# Reading a nanobody interface with ribosomal protein bS20

The target is bS20, a bacterial protein of the small ribosomal subunit.

Target sequence: MANSKSAKKRIRQNRRRQERNRNQRSRLKTAIKDVGAAEDGEAAEQAFRRASSLLDRFSRRGLLHRNKAARKKAQLAKLVQEKGGDA

The binder is a 120-residue nanobody with three binding loops, CDR1, CDR2 and CDR3.

Starting design: EVQLAESGGGLVEPGGSLRLSCAASGRTIRYKALGWGRQAPGKQRELVATIYIVGYAEYVDSVKGRFTISRDNAKNTVYLQMNSLKPEDTAVYYCNASWRSSSGTVEESWGQGTQVTVSS

The predicted pose of the binder on its target:
């Protein structure tokens, strides 16, 4: 009886976690795309803040290798620079 | 054109701390990467820290955890907080600005330098 209740709780917690991760992954893809699509430096900075926060979160949770997260942030930071400097 | 003016160098004992400042100005300086390099006697100049407008910072391994770069975007000033200084940190420290031109070429500018000496 205690095993059945604990098993049901674990399944519900796992489903909630998986759904949260899928939602955040979609938000990350959108935020990265928005940096490249930004028309000026201010829009690119805003998109970068969203993408960087999600990259950090994924890295802390083990959903993204820390080296890949760092490399992506460096690429996006340079892109923000280009959007502000060349316009 | 980019203008960079360093300050804050000096003599400090091993284990001590020092804070360098660099006032930066120029066309679109807000969106240029700012940083610090150093040149020890008889050695090539090496970039040790870089910071972008968005606050993302990069460091070489030899200063990681001891040096902290920061920038004040309102003043276009970049800082290097140097803690736990070692004799091997002795060098002339140069402010750096870098950017990619519209043609895709990476360009950079260096300041005049400020001496940091770590000695007993």

Residues are numbered sequentially along each chain, without an antibody numbering scheme. Every structure and binding outcome here is computed, not measured.

The starting design has no reliably predicted position on the target. Each mutant is built from and compared with the best design so far, called the parent sequence.

## The CDR1 and CDR2 loops

What happens when CDR2 takes two edits, tyrosine 56 to leucine and glutamate 58 to aspartate?

Result: Predicted binding is weaker, and the starting design remains the parent. The edits remove an aromatic ring and shorten an acidic side chain. Neither design docks convincingly, so contacts cannot explain the difference or assign it to either edit.

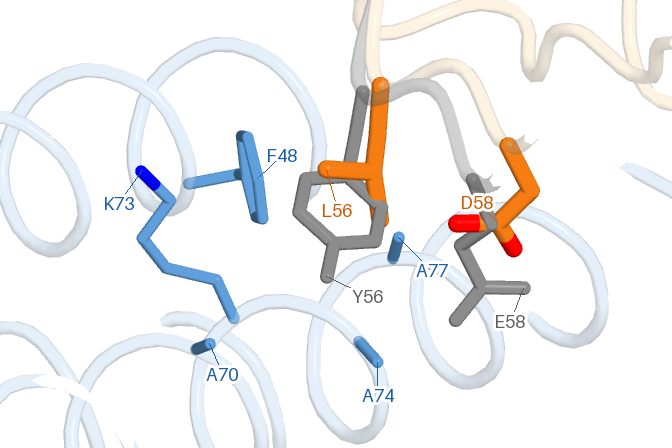
Tyrosine 56 to leucine and glutamate 58 to aspartate near target Phe48, Ala70, Lys73, Ala74 and Ala77, with old side chains gray, new ones orange and target residues blue. Here and below, any dashes link polar atoms that lie close in one sampled model; some don't hold up in repeat predictions, and the text doesn't count them.

How does changing tyrosine 31 to tryptophan in CDR1 affect the design?

Result: The mutant is a far better predicted binder and becomes the parent sequence. A defined pose appears, with Trp31 lying against target Gly41, Glu42, Gly84 and Ala87 and its backbone hydrogen bonding to target Gln81. Glycines have no side chain and leave the helix backbone exposed, a surface that probably suits tryptophan's broad, flat rings.

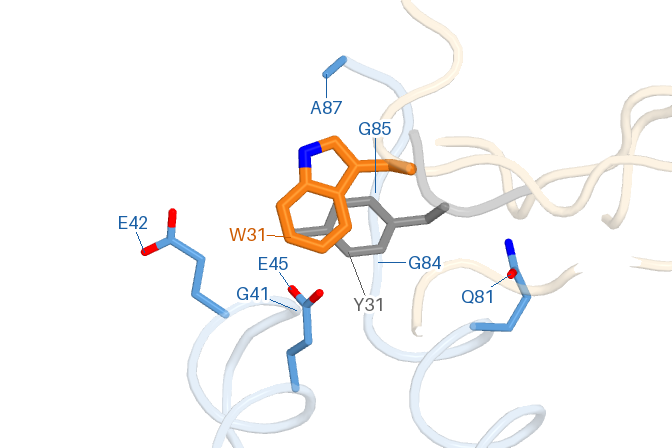
Tyrosine 31 to tryptophan, with target Gly41, Glu42, Gln81, Gly84 and Ala87.

What follows from arginine 27 to threonine, also in CDR1?

Result: Predicted binding is essentially unchanged, and the parent keeps its arginine. Arg27 forms a salt bridge with target Asp86 and a hydrogen bond to the backbone of target Ala87, whereas Thr27 makes no lasting contact. Both partners lie in the target's terminal loop, where mobility and exposure to water may make such bonds worth little.

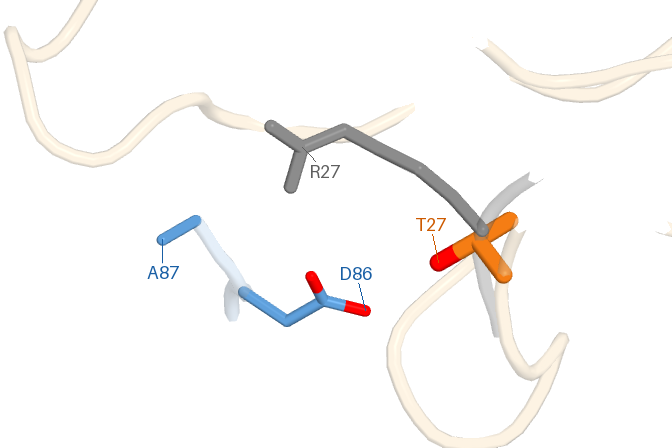
Arginine 27 to threonine, with target Asp86 and Ala87.

How does CDR2 respond to changing tyrosine 52 to histidine?

Result: Predicted binding is much weaker, so Tyr52 stays. The tyrosine rests on target Ala77 and Lys78, and with histidine the nanobody loses its defined placement. The smaller, more polar ring probably covers the alanine's methyl group and the lysine's hydrocarbon stem less well.

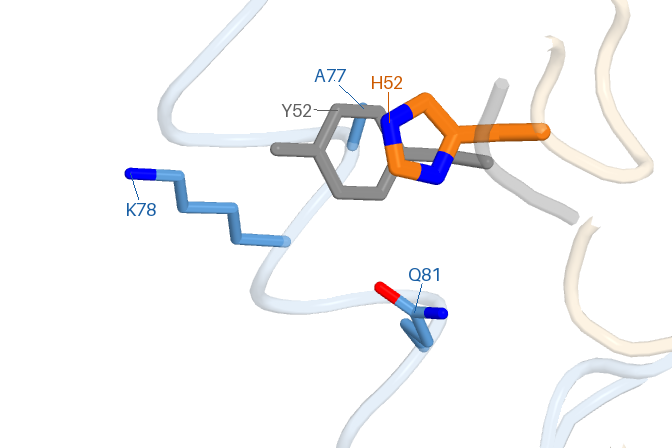
Tyrosine 52 to histidine, with target Ala77, Lys78 and Gln81.

## CDR3 and the loops beside it

What comes of pairing isoleucine 53 to serine in CDR2 with serine 103 to glycine in CDR3?

Result: The pair is predicted to strengthen binding, and both edits enter the parent sequence. Ile53 packs against target Gln81 and hydrogen bonds to it through the backbone, while Ser53 only grazes target Glu45, Val80 and Gln81. Position 103 has no steady contact before or after.

Elsewhere, binder Arg30 gains a salt bridge with target Glu42 and binder Arg100 settles against target Glu82, although Trp31 loses its backbone bond to target Gln81. Smaller side chains may let the loops reseat, but neither edit can be credited alone.

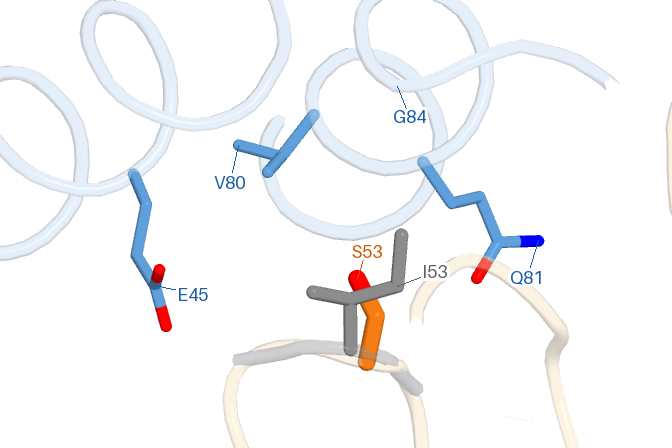
Isoleucine 53 to serine, with target Glu45, Val80, Gln81 and Gly84.

What is the effect of tryptophan 99 to lysine in CDR3?

Result: The mutant is about level with the parent by the score and is not carried forward. Trp99 only brushes target Asp86, whereas Lys99 packs on target Gln81 and hydrogen bonds to the backbone of target Gly85. Binder Ser98 and Arg100 gain backbone bonds to Gln81, but binder Ala33 loses its own, and Arg30 loses its salt bridge with target Glu42. The gains and losses appear to cancel.

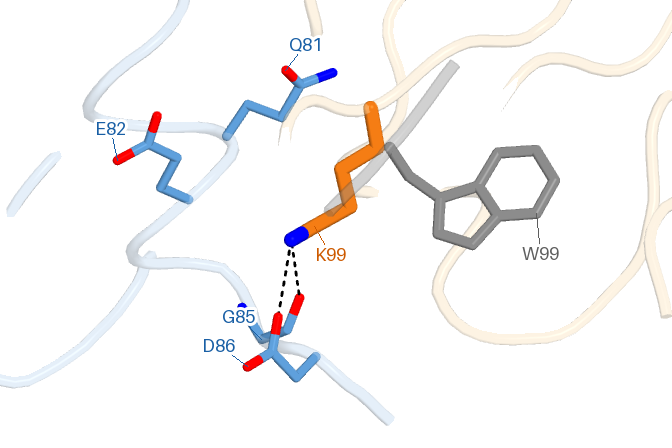
Tryptophan 99 to lysine, with target Gln81, Glu82, Gly85 and Asp86.

In this parent, what does tryptophan 31 to tyrosine do in CDR1?

Result: The mutant is far inferior by the score, and Trp31 is retained. Tyrosine still lies on target Gly41 and Gly84 but no longer packs on target Glu42, and neighboring binder Arg30 loses its salt bridge to that glutamate. The larger ring system may both cover more surface and help position the arginine.

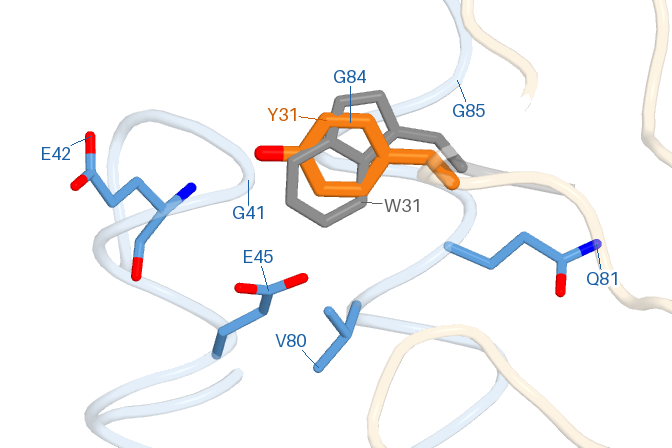
Tryptophan 31 to tyrosine, with target Gly41, Glu42, Glu45 and Gly84.

How does the design fare with serine 98 to threonine in CDR3?

Result: This edit is predicted to weaken binding greatly and is dropped. Ser98 touches target Gln81 only lightly, yet the mutant has no dependable pose. So slight a contact does not explain the loss, though threonine's extra methyl group might crowd the site or alter the loop's shape.

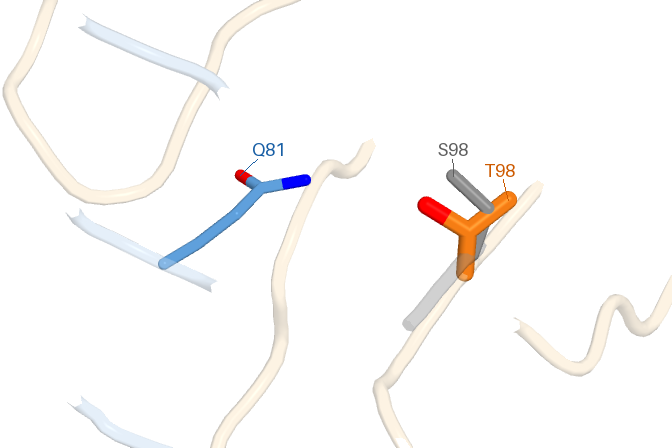
Serine 98 to threonine, overlaid on the parent's pose, with target Gln81.

## Charge and shape along the target's helices

What happens on changing arginine 30 to asparagine in CDR1?

Result: Predicted binding is far weaker, and the parent stands. Arg30 forms salt bridges with target Glu42 and Glu45, about a helical turn apart, while the mutant fails to settle in a clear position. Asparagine is short and neutral, so it probably lacks both the reach and the charge this acidic patch calls for.

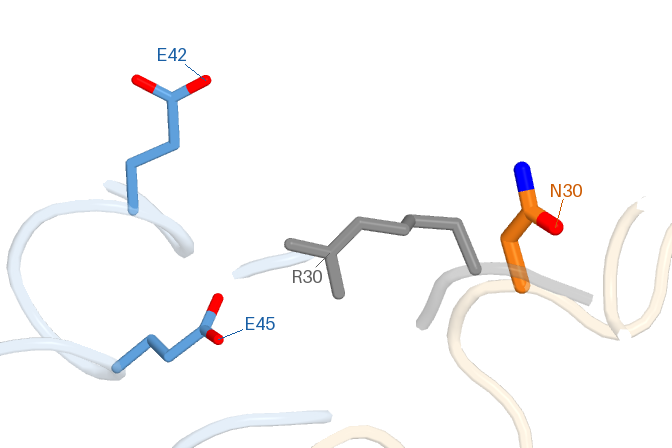
Arginine 30 to asparagine, with target Glu42 and Glu45.

What does serine 53 to asparagine do in CDR2?

Result: The mutant is a much poorer predicted binder, so Ser53 remains. The serine makes glancing contact with target Glu45, Val80 and Gln81, and with asparagine the docking becomes uncertain. Size alone is an unlikely cause, since isoleucine allows a pose in an earlier parent. An amide may be hard to accommodate here without suitable hydrogen bond partners.

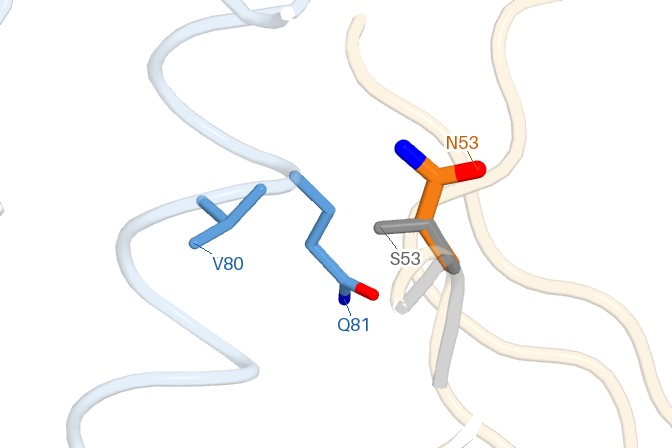
Serine 53 to asparagine, overlaid on the parent's pose, with target Val80 and Gln81.

Next door in CDR2, what follows from valine 54 to lysine?

Result: Predicted binding becomes much weaker, and the edit is discarded. Val54 nestles against target Phe48, Ala77 and Val80, a nonpolar patch well matched to its compact hydrocarbon side chain. The lysine mutant has no reliable pose, plausibly because a long, charged side chain is costly to bury there.

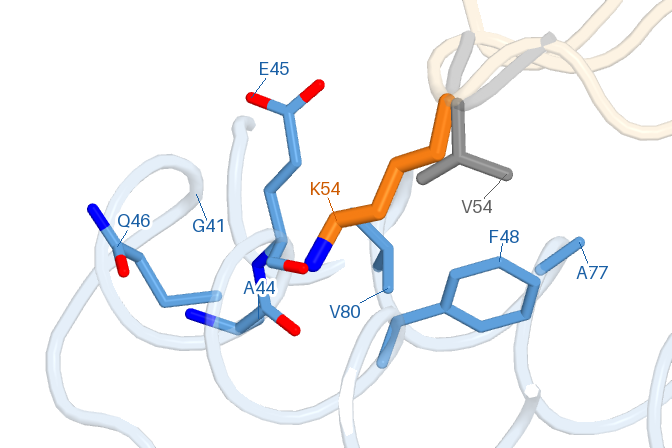
Valine 54 to lysine, overlaid on the parent's pose, with target residues including Phe48, Ala77 and Val80.

How does tyrosine 52 to lysine compare with the parent?

Result: By the score it is far inferior, and the parent is unchanged. Tyr52's packing on target Ala77 and Lys78 gives way to an uncertain placement. Lysine offers no flat ring and would bring a positive charge near Lys78, either of which could contribute.

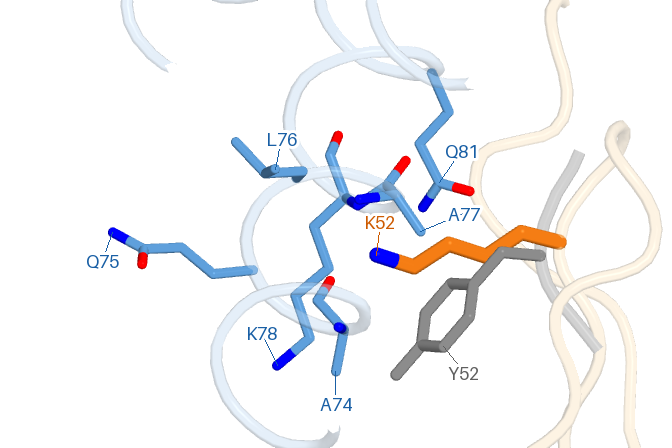
Tyrosine 52 to lysine, overlaid on the parent's pose, with target residues including Ala74, Ala77, Lys78 and Gln81.

What is the outcome of tryptophan 99 to arginine in CDR3?

Result: The edit is predicted to weaken binding sharply, so Trp99 is kept. The tryptophan merely skims target Asp86, but the arginine mutant cannot be placed with confidence. Lysine is tolerated at this position, so positive charge alone is not the explanation, and the contacts supply no other.

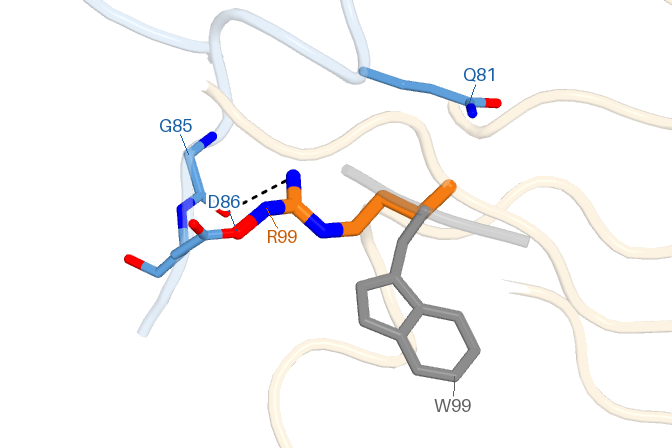
Tryptophan 99 to arginine, with target Gln81, Gly85 and Asp86.

What happens with serine 53 to glutamate in CDR2?

Result: The mutant is a far poorer predicted binder and is set aside. Serine's light contacts with target Glu45, Val80 and Gln81 disappear along with the defined pose. Repulsion from Glu45 may contribute, but neutral asparagine also fares badly, suggesting a broader difficulty with polar side chains longer than serine.

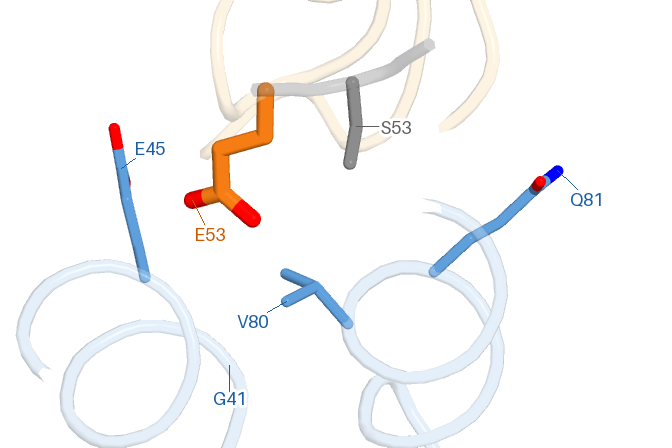
Serine 53 to glutamate, with target Gly41, Glu45, Val80 and Gln81.

And what of tyrosine 52 to arginine in the same loop?

Result: Predicted binding is much weaker, and Tyr52 stays. The packing on target Ala77 and Lys78 is lost, and no clear pose replaces it. Histidine, lysine and arginine all give this outcome, which suggests that the surface favors a large, uncharged aromatic ring.

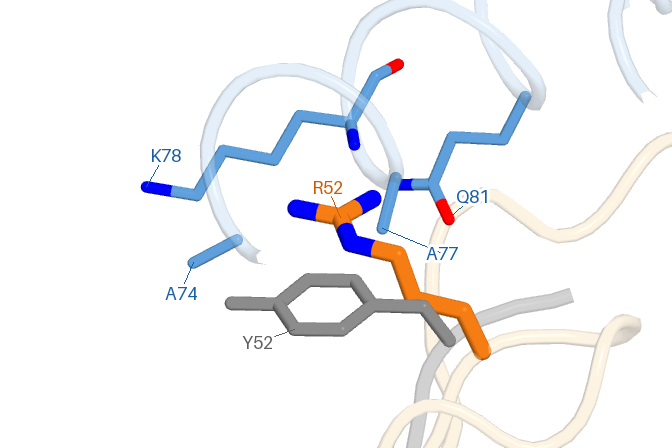
Tyrosine 52 to arginine, overlaid on the parent's pose, with target Ala74, Ala77, Lys78 and Gln81.

## Around the target's C-terminal end

How does serine 101 to methionine in CDR3 affect the design?

Result: Predicted binding is stronger, and this mutant becomes the parent sequence. Serine and methionine alike make only marginal contact with target Asp86, so direct contacts do not explain the gain. The longer, nonpolar side chain may influence how CDR3 is arranged.

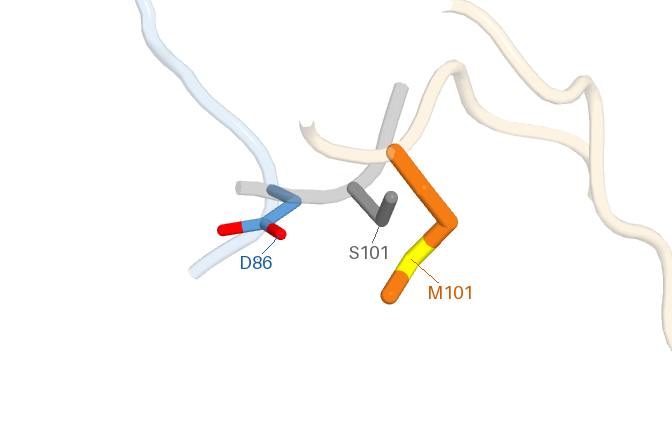
Serine 101 to methionine, with target Asp86.

What comes of combining tryptophan 31 to tyrosine in CDR1 with serine 53 to isoleucine in CDR2?

Result: The combination is far inferior by the score, and neither edit is kept. Tyr31 holds on to target Gly41 and Gly84 and gains packing and a hydrogen bond with target Glu45, but gives up tryptophan's contacts with target Glu42 and Val80. In this parent Ser53 packs on target Gln81 and bonds to it through the backbone, whereas Ile53 only grazes target Glu45 and Val80.

Binder Tyr56 gains packing on target Ala77, while Arg30 loses its salt bridge with target Glu42. The position 31 edit alone is very costly in the previous parent, so it may account for much of this loss. Isoleucine's share is unknown.

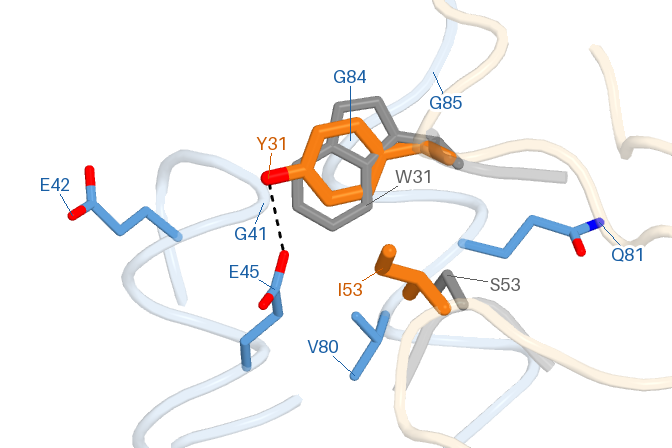
Tryptophan 31 to tyrosine and serine 53 to isoleucine, with target Gly41, Glu42, Glu45, Val80, Gln81 and Gly84.

What does arginine 100 to histidine do in CDR3?

Result: The edit is predicted to weaken binding greatly, and Arg100 is retained. Arginine both packs on target Glu82 and forms a salt bridge with it. Histidine keeps the packing and adds a backbone-to-backbone hydrogen bond with target Asp86, but the salt bridge is gone. Being shorter and mostly neutral, it probably cannot replace that charge pairing.

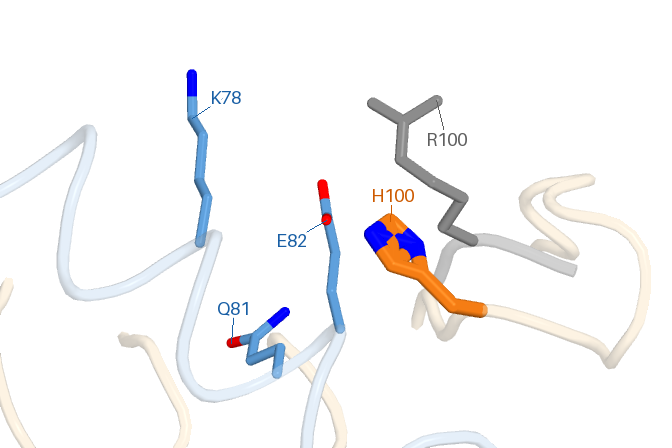
Arginine 100 to histidine, with target Lys78, Gln81 and Glu82.

## What the target wants from a binder

The best design carries tyrosine 31 to tryptophan, isoleucine 53 to serine, serine 101 to methionine and serine 103 to glycine. It is a far better predicted binder than the starting design, with a confidently modelled interface.

Final design: EVQLAESGGGLVEPGGSLRLSCAASGRTIRWKALGWGRQAPGKQRELVATIYSVGYAEYVDSVKGRFTISRDNAKNTVYLQMNSLKPEDTAVYYCNASWRMSGGTVEESWGQGTQVTVSS

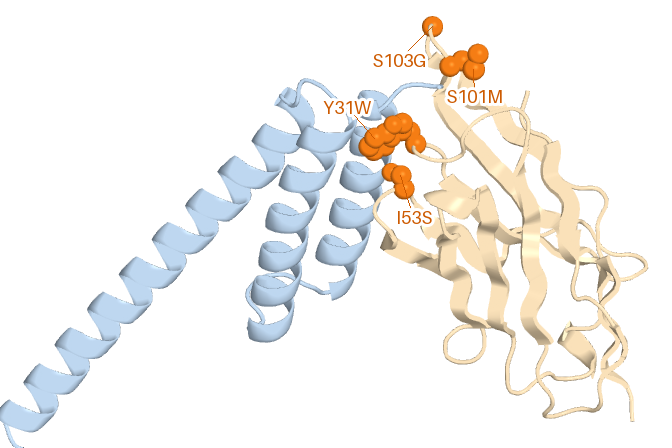
The whole final complex, with the target pale blue, the binder pale orange and side chains that differ from the start as orange spheres.

The predictions favor a nonpolar core flanked by salt bridges. On the binder, position 31 prefers tryptophan, spread over target Gly41, Glu42, Val80 and Gly84. Position 52 prefers tyrosine against target Ala77, Lys78 and Gln81, and position 54 suits a compact nonpolar side chain against target Phe48, Ala77 and Val80. Long, positive side chains are favored at 30, facing target Glu42 and Glu45, and at 100, facing target Glu82.

Target Gln81 hydrogen bonds with the backbones of binder Ala33 and Ser53, and small serine is the favored residue at 53. Binder Tyr56 packs on target Lys73 and Ala74 and bonds to the backbone of target Ala70, though its contribution is never isolated. Methionine is preferred to serine at 101 for reasons the contacts leave open.

The predictions disfavor a smaller ring at 31, histidine or positive side chains at 52, asparagine or glutamate at 53, lysine at 54, and replacing the arginines at 30 and 100 with shorter, neutral residues. Threonine at 98 and arginine at 99 are also costly, although those positions make little contact. Bonds to the target's terminal loop appear to add little, so the predictions favor securing the contacts with its helices first.